Variants of a minibinder against the sugar fermentation stimulation protein homolog

The target is the sugar fermentation stimulation protein homolog from Shewanella putrefaciens.

Target sequence: MQFEPALQQGRLVKRYKRFLADIKLADGSEMTIHCPNTGSMRNCLFPGEAVWFSTSANPKRKYAYTWELMGTPNGGFIGIHSGSANALAEEAIHSGIIKELTGYDTLSREVKYGDENSRIDILLQGAQKPDCYIEVKSCTLLEDGQGFFPDAVSLRGQKHLRELMHMANLGHRAVLLFVVQHSEIFSVAPAAHIDHEYANLLKKATLSGVEVLAYRCEMSPTEIRLAQACPVRV

Starting binder sequence: DDDREFEIYERGEDQYEKWEKRLKELGLDKDEEDLEIFEEVYDEFLMKAKENNGNVEAMDFEEFLALYKARLAAAR

The two are predicted to dock like this:
């Protein structure tokens, strides 16, 4: 995913009302940008550190600016737009970066499946392979050098694990893919201390044949992309 | 697409403000811990609405209030 033009920079003042952040520009002026993240953003906020934002060409937007990256104190990056994880995963599958997900003929997004009016994030199909059902999760929680998911209790995440197990039990290929949008995360584990039921379901899902993958992003003010696999500790 | 997602979030901000005001009127937003719980529960409802064709205005305040009160009680 290319940022054209390149992202503009400010400094974080605060995130508030879930949807907003105030930033300070180099000229000392302040402005409000939109925060496209529905999670808690636990350990992702560093007041006084760099913030990178894009400008929308859509005049109907209430806030013209979108928060894309948070800079860390160590010079790293955190991807703020959690909804981008699906597009990043799709791009990486098409380019062959995700070695485990190569060899399919078609990719479809947001496909209805199951008995509960659910939509799978990505469906891969090939003539000589079982259908591959993929749920995509953005991972940004770093605690004590370890990446974790989720960053809050996630009833939706629990539902998605049950649905993946159901697809695996039907003989489909079922995959949970973590898109690691934090440059300082090198491995992913379930956050049992935050969502114990999610951790239980993830273990049960792996025992039921659900595959669990994680890929790290390379991030800059000009580009974000998946680059390299990292371990998932279930 | 991106424009649709941002439209949903802008409407979600409007609904957030309405429900925050209603919680104040009910005396159910006493401190910063209560606000954090409000935000977590609101996020669950907004994500559900996003999956339901972005129908933010159809989110049920009484259902939200029941879950919010349960989460407040569990935190204490």
């Amino acid at each position: 995913m290319q940022f054209e033009p390149a992202l503009q920079q400010g400094r974080l003042v605060k995130r508030y009302k879930r949807f907003l952040a105030d930033i300070k520009l180099a000229d000392g002026s302040e402005m409000t940008i939109h925060c496209p993240n529905t999670g808690s953003m636990r350990n992702c906020l560093f007041p006084g550190e760099a913030v990178w934002f894009s400008t929308s060409a859509n005049p109907k937007r209430k806030y013209a600016y979108t928060w894309e990256l948070m800079g860390t104190p160590n010079g790293g990056f955190i991807g703020i737009h959690s909804g981008s994880a699906n597009a990043l995963a799709e791009e990486a599958i098409h380019s062959g970066i995700i070695k485990e997900l190569t060899g399919y003929d078609t990719l479809s997004r947001e496909v209805k499946y199951g008995d509960e009016n659910s939509r799978i994030d990505i469906l891969l199909q090939g003539a000589q392979k079982p259908d591959c059902y993929i749920e995509v999760k953005s991972c940004t929680l770093l605690e004590d050098g370890q990446g974790f998911f989720p960053d809050a209790v996630s009833l939706r995440g629990q539902k998605h694990l049950r649905e993946l197990m159901h697809m695996a039990n039907l003989g489909h290929r079922a995959v949970l893919l973590f898109v690691v949008q934090h440059s300082e995360i090198f491995s992913v584990a379930p956050a049992a201390h935050i969502d114990h039921e999610y951790a239980n379901l993830l273990k049960k899902a792996t025992l039921s044949g659900v595959e669990v993958l994680a890929y790290r992003c390379e991030m800059s003010p000009t580009e974000i992309r998946l680059a390299q696999a990292c371990p998932v500790r279930v | 697409d991106d424009d649709r997602e941002f439209e949903i979030y802008e409407r979600g901000e409007d609904q957030y403000e309405k429900w925050e005001k209603r919680l104040k009127e009910l005396g159910l937003d006493k401190d910063e811990e209560d606000l954090e719980i409000f935000e977590e529960v609101y996020d669950e409802f907004l994500m559900k609405a996003k999956e339901n064709n972005g129908n933010v205005e159809a989110m049920d305040f009484e259902e939200f209030l029941a879950l919010y009160k349960a989460r407040l009680a569990a935190a204490r």

All structures and binding outcomes here come from computation, and none has been measured.

The first variant changes binder Phe6 to Glu, Gly12 to Tyr and Asn53 to Gln. Phe6, on helix 1, rests against the target's His34, Pro36, Arg61 and Thr66, while Gly12 and the loop residue Asn53 only graze target Phe19 and Arg119, respectively. The modelled interaction gets weaker, and the binder can no longer be placed reliably. A carboxylate in the phenyl ring's niche is a plausible cause, though the other substitutions may contribute. The starting design remains the parent.

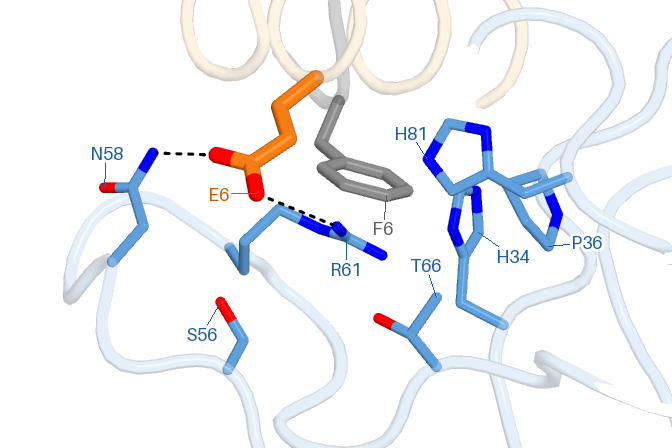
Binder Phe6 to Glu near target His34, Pro36, Arg61 and Thr66, with the old side chain gray, the new one orange and target residues blue. The close-ups each come from a single predicted structure, whose polar contacts are dashed; only those that persist from model to model count as bonds in the text.

Next comes Tyr16 to Glu alone, replacing a helix 1 ring that lies against target Lys17 and Phe19. The modelled interaction is about as strong as before, so the parent stays. Glu16 hardly reaches Lys17, but the binder shifts and forms other polar contacts, including a salt bridge from its Asp3 to target Arg61. These may offset the lost packing.

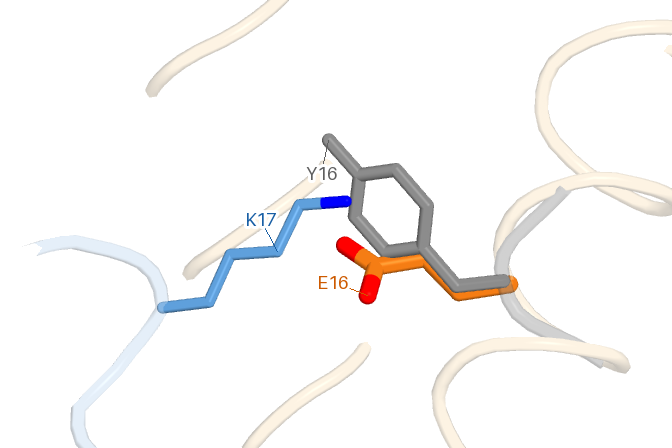
Binder Tyr16 to Glu beside target Lys17, with the old binder laid onto the new pose.

Glu5 to His, Phe6 to Asn and Glu39 to Lys are made together. Binder Glu5 hydrogen bonds to target His81, Phe6 occupies its niche by target His34 and Pro36, and Glu39, on helix 2, leans on target Arg18. The result is a weaker modelled interaction, with no dependable structure to inspect. Losing the ring could hurt, as could putting a lysine beside an arginine.

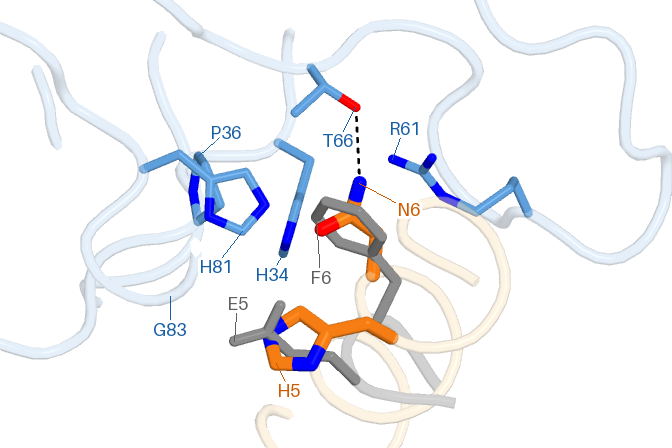
Binder Phe6 to Asn and Glu5 to His, with target His34, Pro36, Arg61 and His81.

Another variant combines Glu10 to Met, Glu17 to His and Glu51 to Trp. These binder glutamates form salt bridges with target Arg61, Lys17 and Arg156, respectively, and Glu10 also hydrogen bonds to the backbone of target Lys62. The modelled interaction weakens, and the binder's position becomes uncertain. Removing so much negative charge opposite a basic surface may be responsible, but no single substitution can be blamed.

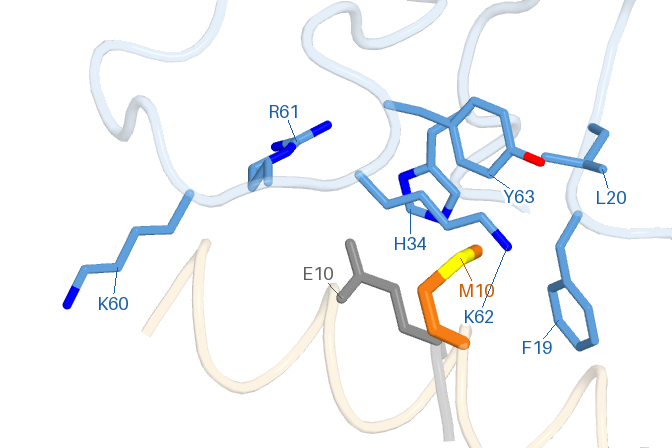
Binder Glu10 to Met among target His34, Arg61, Lys62 and Tyr63.

Glu10 to Tyr is then tried with Met47 to Gln and Glu51 to Trp. In the parent, Glu10 engages target Arg61 and Lys62, while on helix 2 Met47 touches target Thr38 and Arg156, and Glu51 pairs with that same arginine. Here too the modelled interaction gets weaker, leaving no trustworthy contacts. Trp51 and the loss of Glu10 are shared with the previous variant, which makes both suspects.

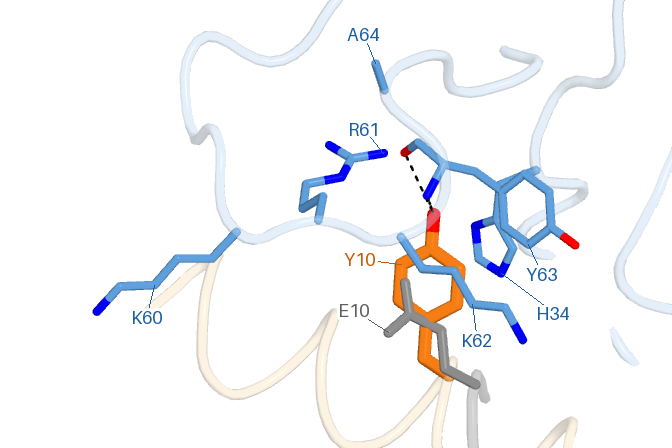
Binder Glu10 to Tyr near target His34, Arg61 and Lys62.

Glu51 to Tyr, on its own, replaces the binder's salt bridge partner for target Arg156. The modelled interaction is weaker, and the binder has no well-defined placement. This time the effect belongs to position 51. The lost charge, the bulk of an aromatic ring, or both could account for it.

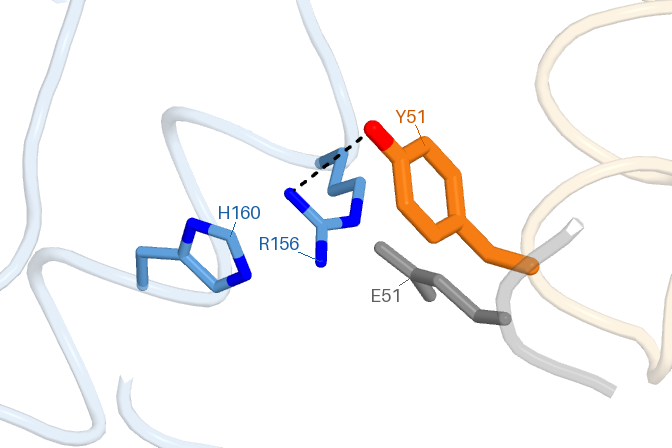
Binder Glu51 to Tyr with target Arg156 and His160.

The next variant carries Gly12 to Phe, Glu13 to Met and Glu51 to Thr. Binder Gly12 skims target Phe19, and Glu51 pairs with target Arg156. Glu13 lies across the target's Phe19, Leu20 and Tyr63, hydrogen bonding to that tyrosine and forming a salt bridge with Lys62. The strength of the modelled interaction is essentially unchanged, and the parent is kept. Phe12 now meets target Phe19, Met13 covers target Lys17, Phe19 and Leu20, and Thr51 makes no lasting contact. The salt bridge at position 51 is therefore dispensable in this setting, perhaps because new nonpolar packing compensates.

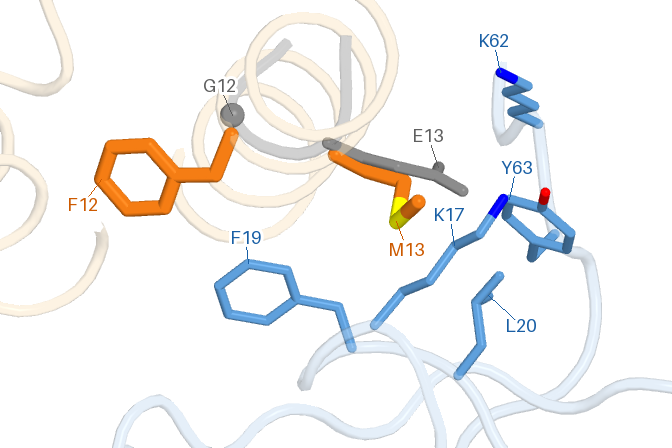
Binder Glu13 to Met and Gly12 to Phe, with target Lys17, Phe19, Leu20, Lys62 and Tyr63.

Tyr9 to Leu is a single substitution on helix 1, where the tyrosine contacts target Phe19, His34, Pro36 and Thr38. The modelled interaction gets much stronger, and this variant becomes the parent. Leu9 retains only His34 and Pro36 as partners, and elsewhere binder Glu5 settles against target His81 while binder Glu17 loses its salt bridge. The contacts alone do not explain so large a gain. Possibly leucine lets the helix seat more comfortably and avoids the cost of partly burying a hydroxyl.

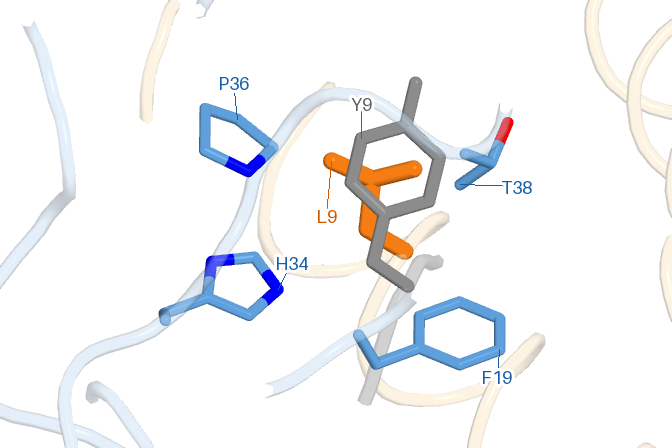
Binder Tyr9 to Leu against target Phe19, His34, Pro36 and Thr38.

Onto the Leu9 parent go Glu13 to Leu, Glu17 to Asn and Glu51 to Asp. Here binder Glu13 contacts target Phe19, Lys62 and Tyr63, binder Glu17 just reaches target Lys17, and Glu51 engages target Arg156 and His160. The modelled interaction strengthens, and all three substitutions are carried forward. Leu13 nestles against target Lys17, Phe19 and Leu20, Asn17 hydrogen bonds to that lysine, and Asp51 preserves the salt bridge to Arg156. Leucine plausibly suits the nonpolar patch while the shorter acid keeps the charge pairing, although their contributions cannot be separated.

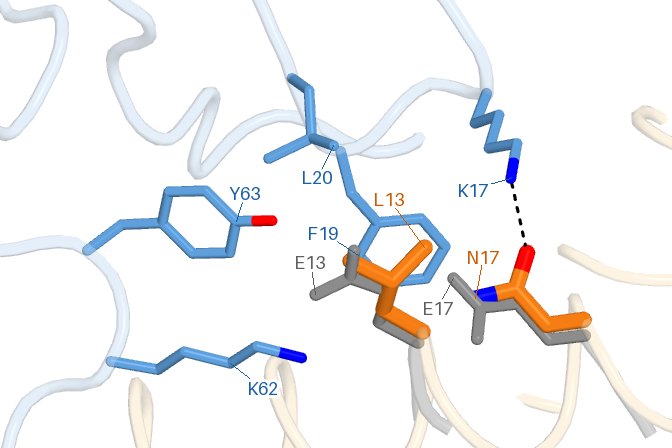
Binder Glu13 to Leu and Glu17 to Asn beside target Lys17, Phe19, Leu20 and Lys62.

Glu5 to Gln, Glu10 to Asp and Leu13 to Trp follow, all on helix 1. Glu5 hydrogen bonds to target His81, Glu10 to the backbone of target Lys62, and Leu13 sits on the patch around target Phe19. The modelled interaction holds about level, and the parent is retained. Gln5 and Asp10 keep those hydrogen bonds, and Trp13 has the same neighbours as the leucine. These positions seem to allow some latitude when their contacts are preserved.

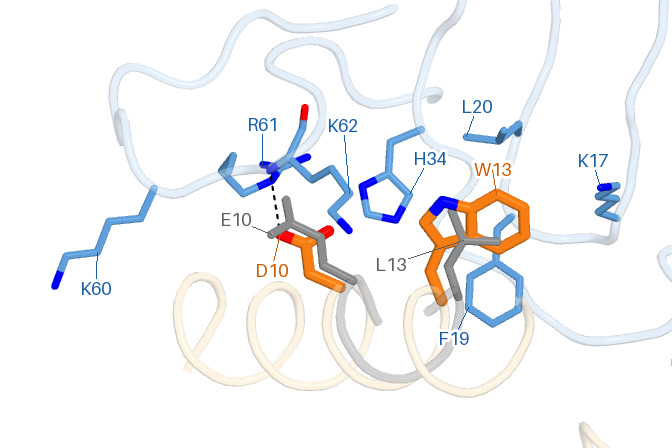
Binder Leu13 to Trp and Glu10 to Asp, with target Lys17, Phe19, Leu20 and Lys62.

Phe6 to Ile comes with Glu44 to Asp and Asn53 to Gly. In this parent, Phe6 touches target His34, Pro36, Arg61, Thr66 and His81, whereas Glu44 and Asn53 merely brush target Leu155 and Arg119, respectively. There is little change in the modelled interaction, and the variant is not adopted. Ile6 holds on to His34 and Arg61, and neither Asp44 nor Gly53 has a persistent partner. A branched hydrophobic residue can apparently stand in for the ring, at least in this combination.

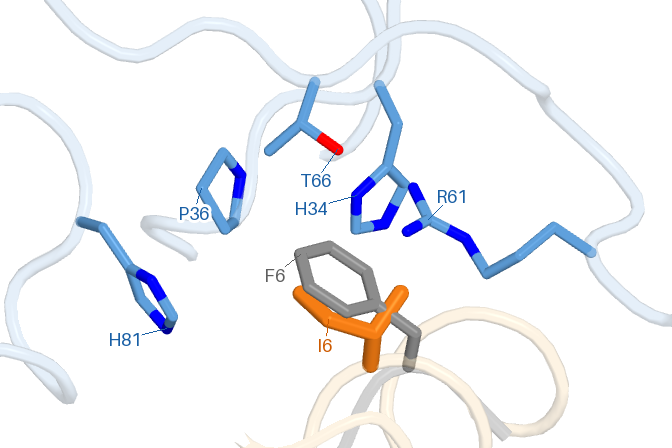
Binder Phe6 to Ile among target His34, Pro36, Arg61, Thr66 and His81.

Next are Phe6 to Trp, Leu9 to Ile and Asn17 to Glu. Binder Phe6 and Leu9 share target His34 and Pro36, Leu9 also reaches target Phe19, and Asn17 hydrogen bonds to target Lys17. The modelled interaction becomes much weaker. Yet Trp6 keeps the phenylalanine's partners, and Glu17 forms salt bridges with target Lys17 and Lys62. Ile9, however, loses His34, and binder Asp3 and Glu5 lose their hydrogen bonds to target Asn58 and His81. A larger ring next to a beta-branched residue may disturb how the start of helix 1 sits, in a way that added salt bridges cannot repair.

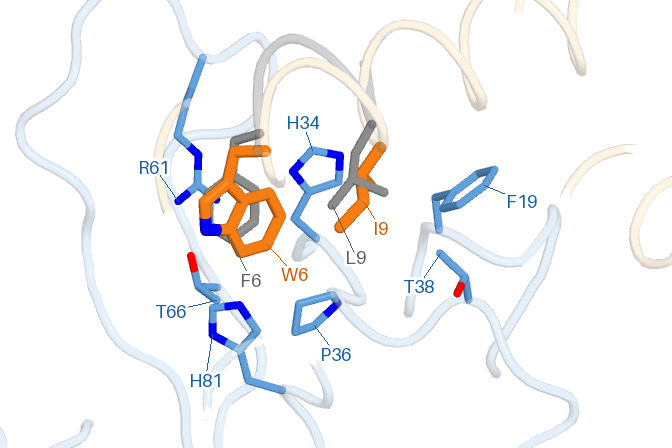
Binder Phe6 to Trp and Leu9 to Ile near target Phe19, His34, Pro36 and His81.

Gly12 to Tyr, Tyr16 to Glu and Asn53 to Tyr make up the following variant. Binder Tyr16 lies on target Lys17 and Phe19, while Gly12 and Asn53 have only glancing contact with target Phe19 and Arg119. The modelled interaction weakens sharply. Tyr12 reaches Phe19, Glu16 keeps only Lys17, and Tyr53 finds no stable partner, while binder Glu39 loses its salt bridge to target Arg18. Since Tyr16 to Glu was tolerated in the starting design, the loss probably involves the added tyrosines or the changed parent.

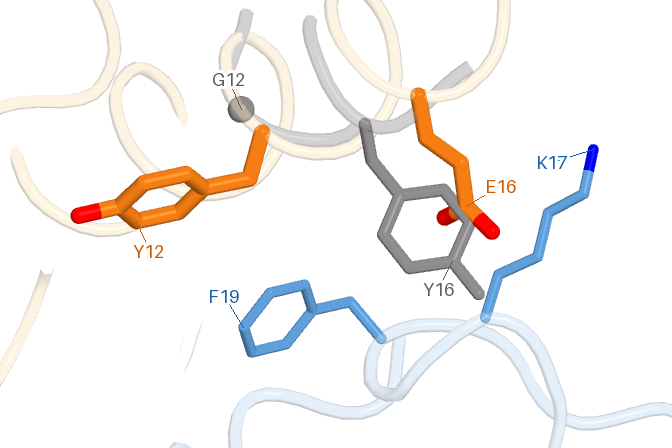
Binder Tyr16 to Glu and Gly12 to Tyr beside target Lys17 and Phe19.

Glu5 to Tyr is combined with Glu40 to Asp and Asn53 to Gly. Binder Glu5 rests on and hydrogen bonds to target His81, while Glu40 and Asn53 are at the edge of contact with target Arg18 and Arg119. A stronger modelled interaction makes this the new parent. Tyr5 lies against target Pro36 and His81 and hydrogen bonds to the proline's backbone, Asp40 forms a salt bridge from helix 2 to Arg18, and Gly53 has no regular contact. Tyrosine offers both a flat surface and a hydroxyl, which may suit this site, but the new salt bridge or the loop glycine could also contribute.

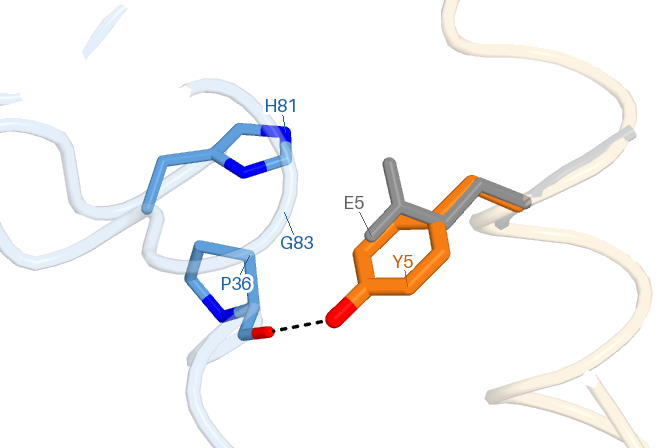
Binder Glu5 to Tyr with target Pro36, His81 and Gly83.

Phe6 to Asn is now made alone, taking the ring away from target His34, Pro36, Arg61 and Thr66. The modelled interaction gets weaker. Asn6 still touches His34 and Arg61 and adds a hydrogen bond to target His81, but it leaves Pro36 and Thr66, and binder Tyr5 loses its bond to the Pro36 backbone. The niche seems to reward nonpolar bulk more than an extra polar contact.

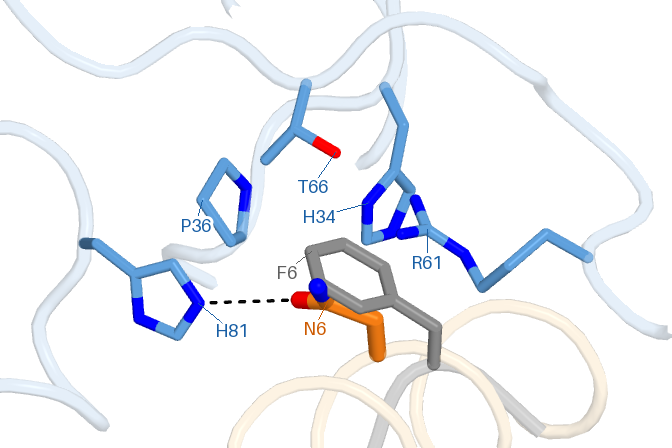
Binder Phe6 to Asn among target His34, Pro36, Arg61, Thr66 and His81.

Another variant has Tyr5 to Glu, Phe6 to Leu and Asp43 to Phe. The parent's Tyr5 and Phe6 both lean on target Pro36, and Asp43, on helix 2, hydrogen bonds to target Thr38. The modelled interaction comes out weaker. Glu5 bonds to target His81, Leu6 touches only target Arg61, and Phe43 trades the hydrogen bond for contact with target Arg18, Phe19 and Thr38. Reduced packing around Pro36 is a likely cost, though Phe43 may share the responsibility.

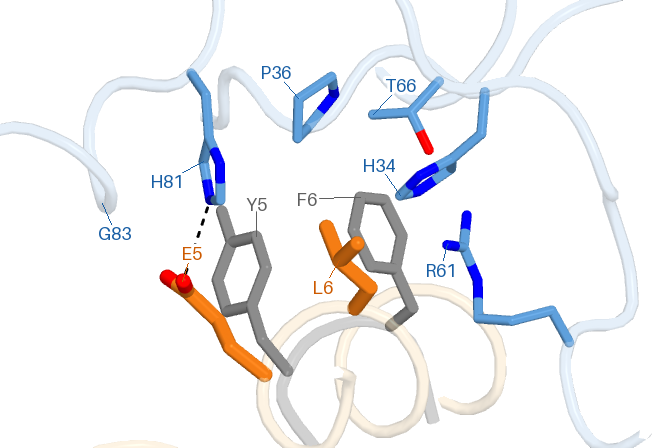
Binder Phe6 to Leu and Tyr5 to Glu near target His34, Pro36, Arg61 and His81.

Asp2 to Gln, Tyr16 to Asp and Asp51 to Trp touch separate parts of the interface. Binder Asp2 hydrogen bonds to target His81, Tyr16 covers target Lys17 and Phe19, and Asp51 pairs with target Arg156. The modelled interaction is far weaker, and no reliable arrangement of the complex emerges. This fits the other variants with an aromatic residue at position 51, without singling out Trp51 as the cause.

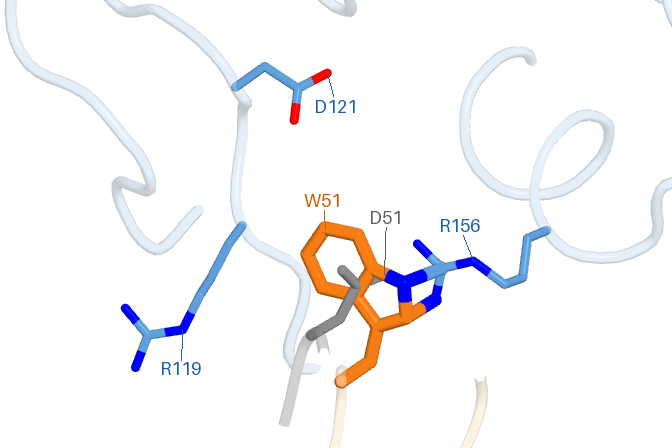
Binder Asp51 to Trp with target Arg119, Asp121 and Arg156.

The best design overall carries Glu5 to Tyr, Tyr9 to Leu, Glu13 to Leu, Glu17 to Asn, Glu40 to Asp, Glu51 to Asp and Asn53 to Gly. Its modelled interaction is much stronger than that of the starting design, and its interface is predicted with confidence.

Final binder sequence: DDDRYFEILERGLDQYNKWEKRLKELGLDKDEEDLEIFEDVYDEFLMKAKDNGGNVEAMDFEEFLALYKARLAAAR

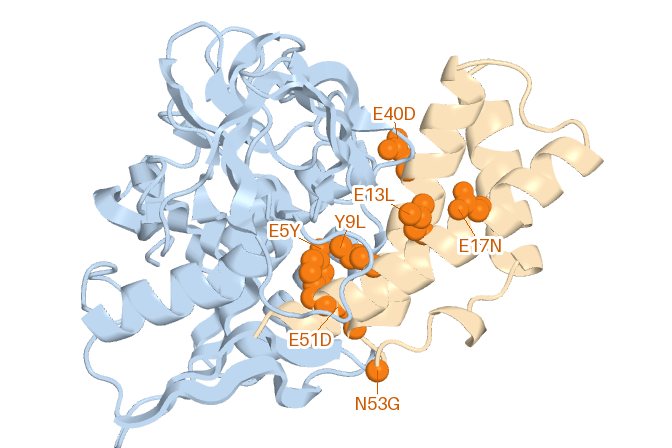
The whole final complex, with the target pale blue, the binder pale orange and side chains that differ from the start as orange spheres.

Against this target, the predictions favor a helix 1 face of well-fitted, largely nonpolar side chains over the target's Phe19, Leu20, His34 and Pro36. The clearest preference is for leucine over tyrosine at binder position 9. Position 6 favors phenylalanine, with isoleucine tolerated in one combination. Tyr5 and Leu13 also appear suitable, though each arrived with other substitutions, and position 13 can accommodate a larger hydrophobic residue.

Around this core, the favored design uses polar and acidic groups: binder Glu10 at the backbone of target Lys62, Asn17 at target Lys17, Glu39 and Asp40 at target Arg18, Asp43 at target Thr38, and Asp51 at target Arg156. The predictions argue against a small polar or acidic residue at position 6, an aromatic one at 51, and removing several acids at once. They also suggest caution with Trp6 alongside Ile9. Extra salt bridges or hydrogen bonds do not by themselves ensure a stronger modelled interaction, so the fit of helix 1 deserves attention first.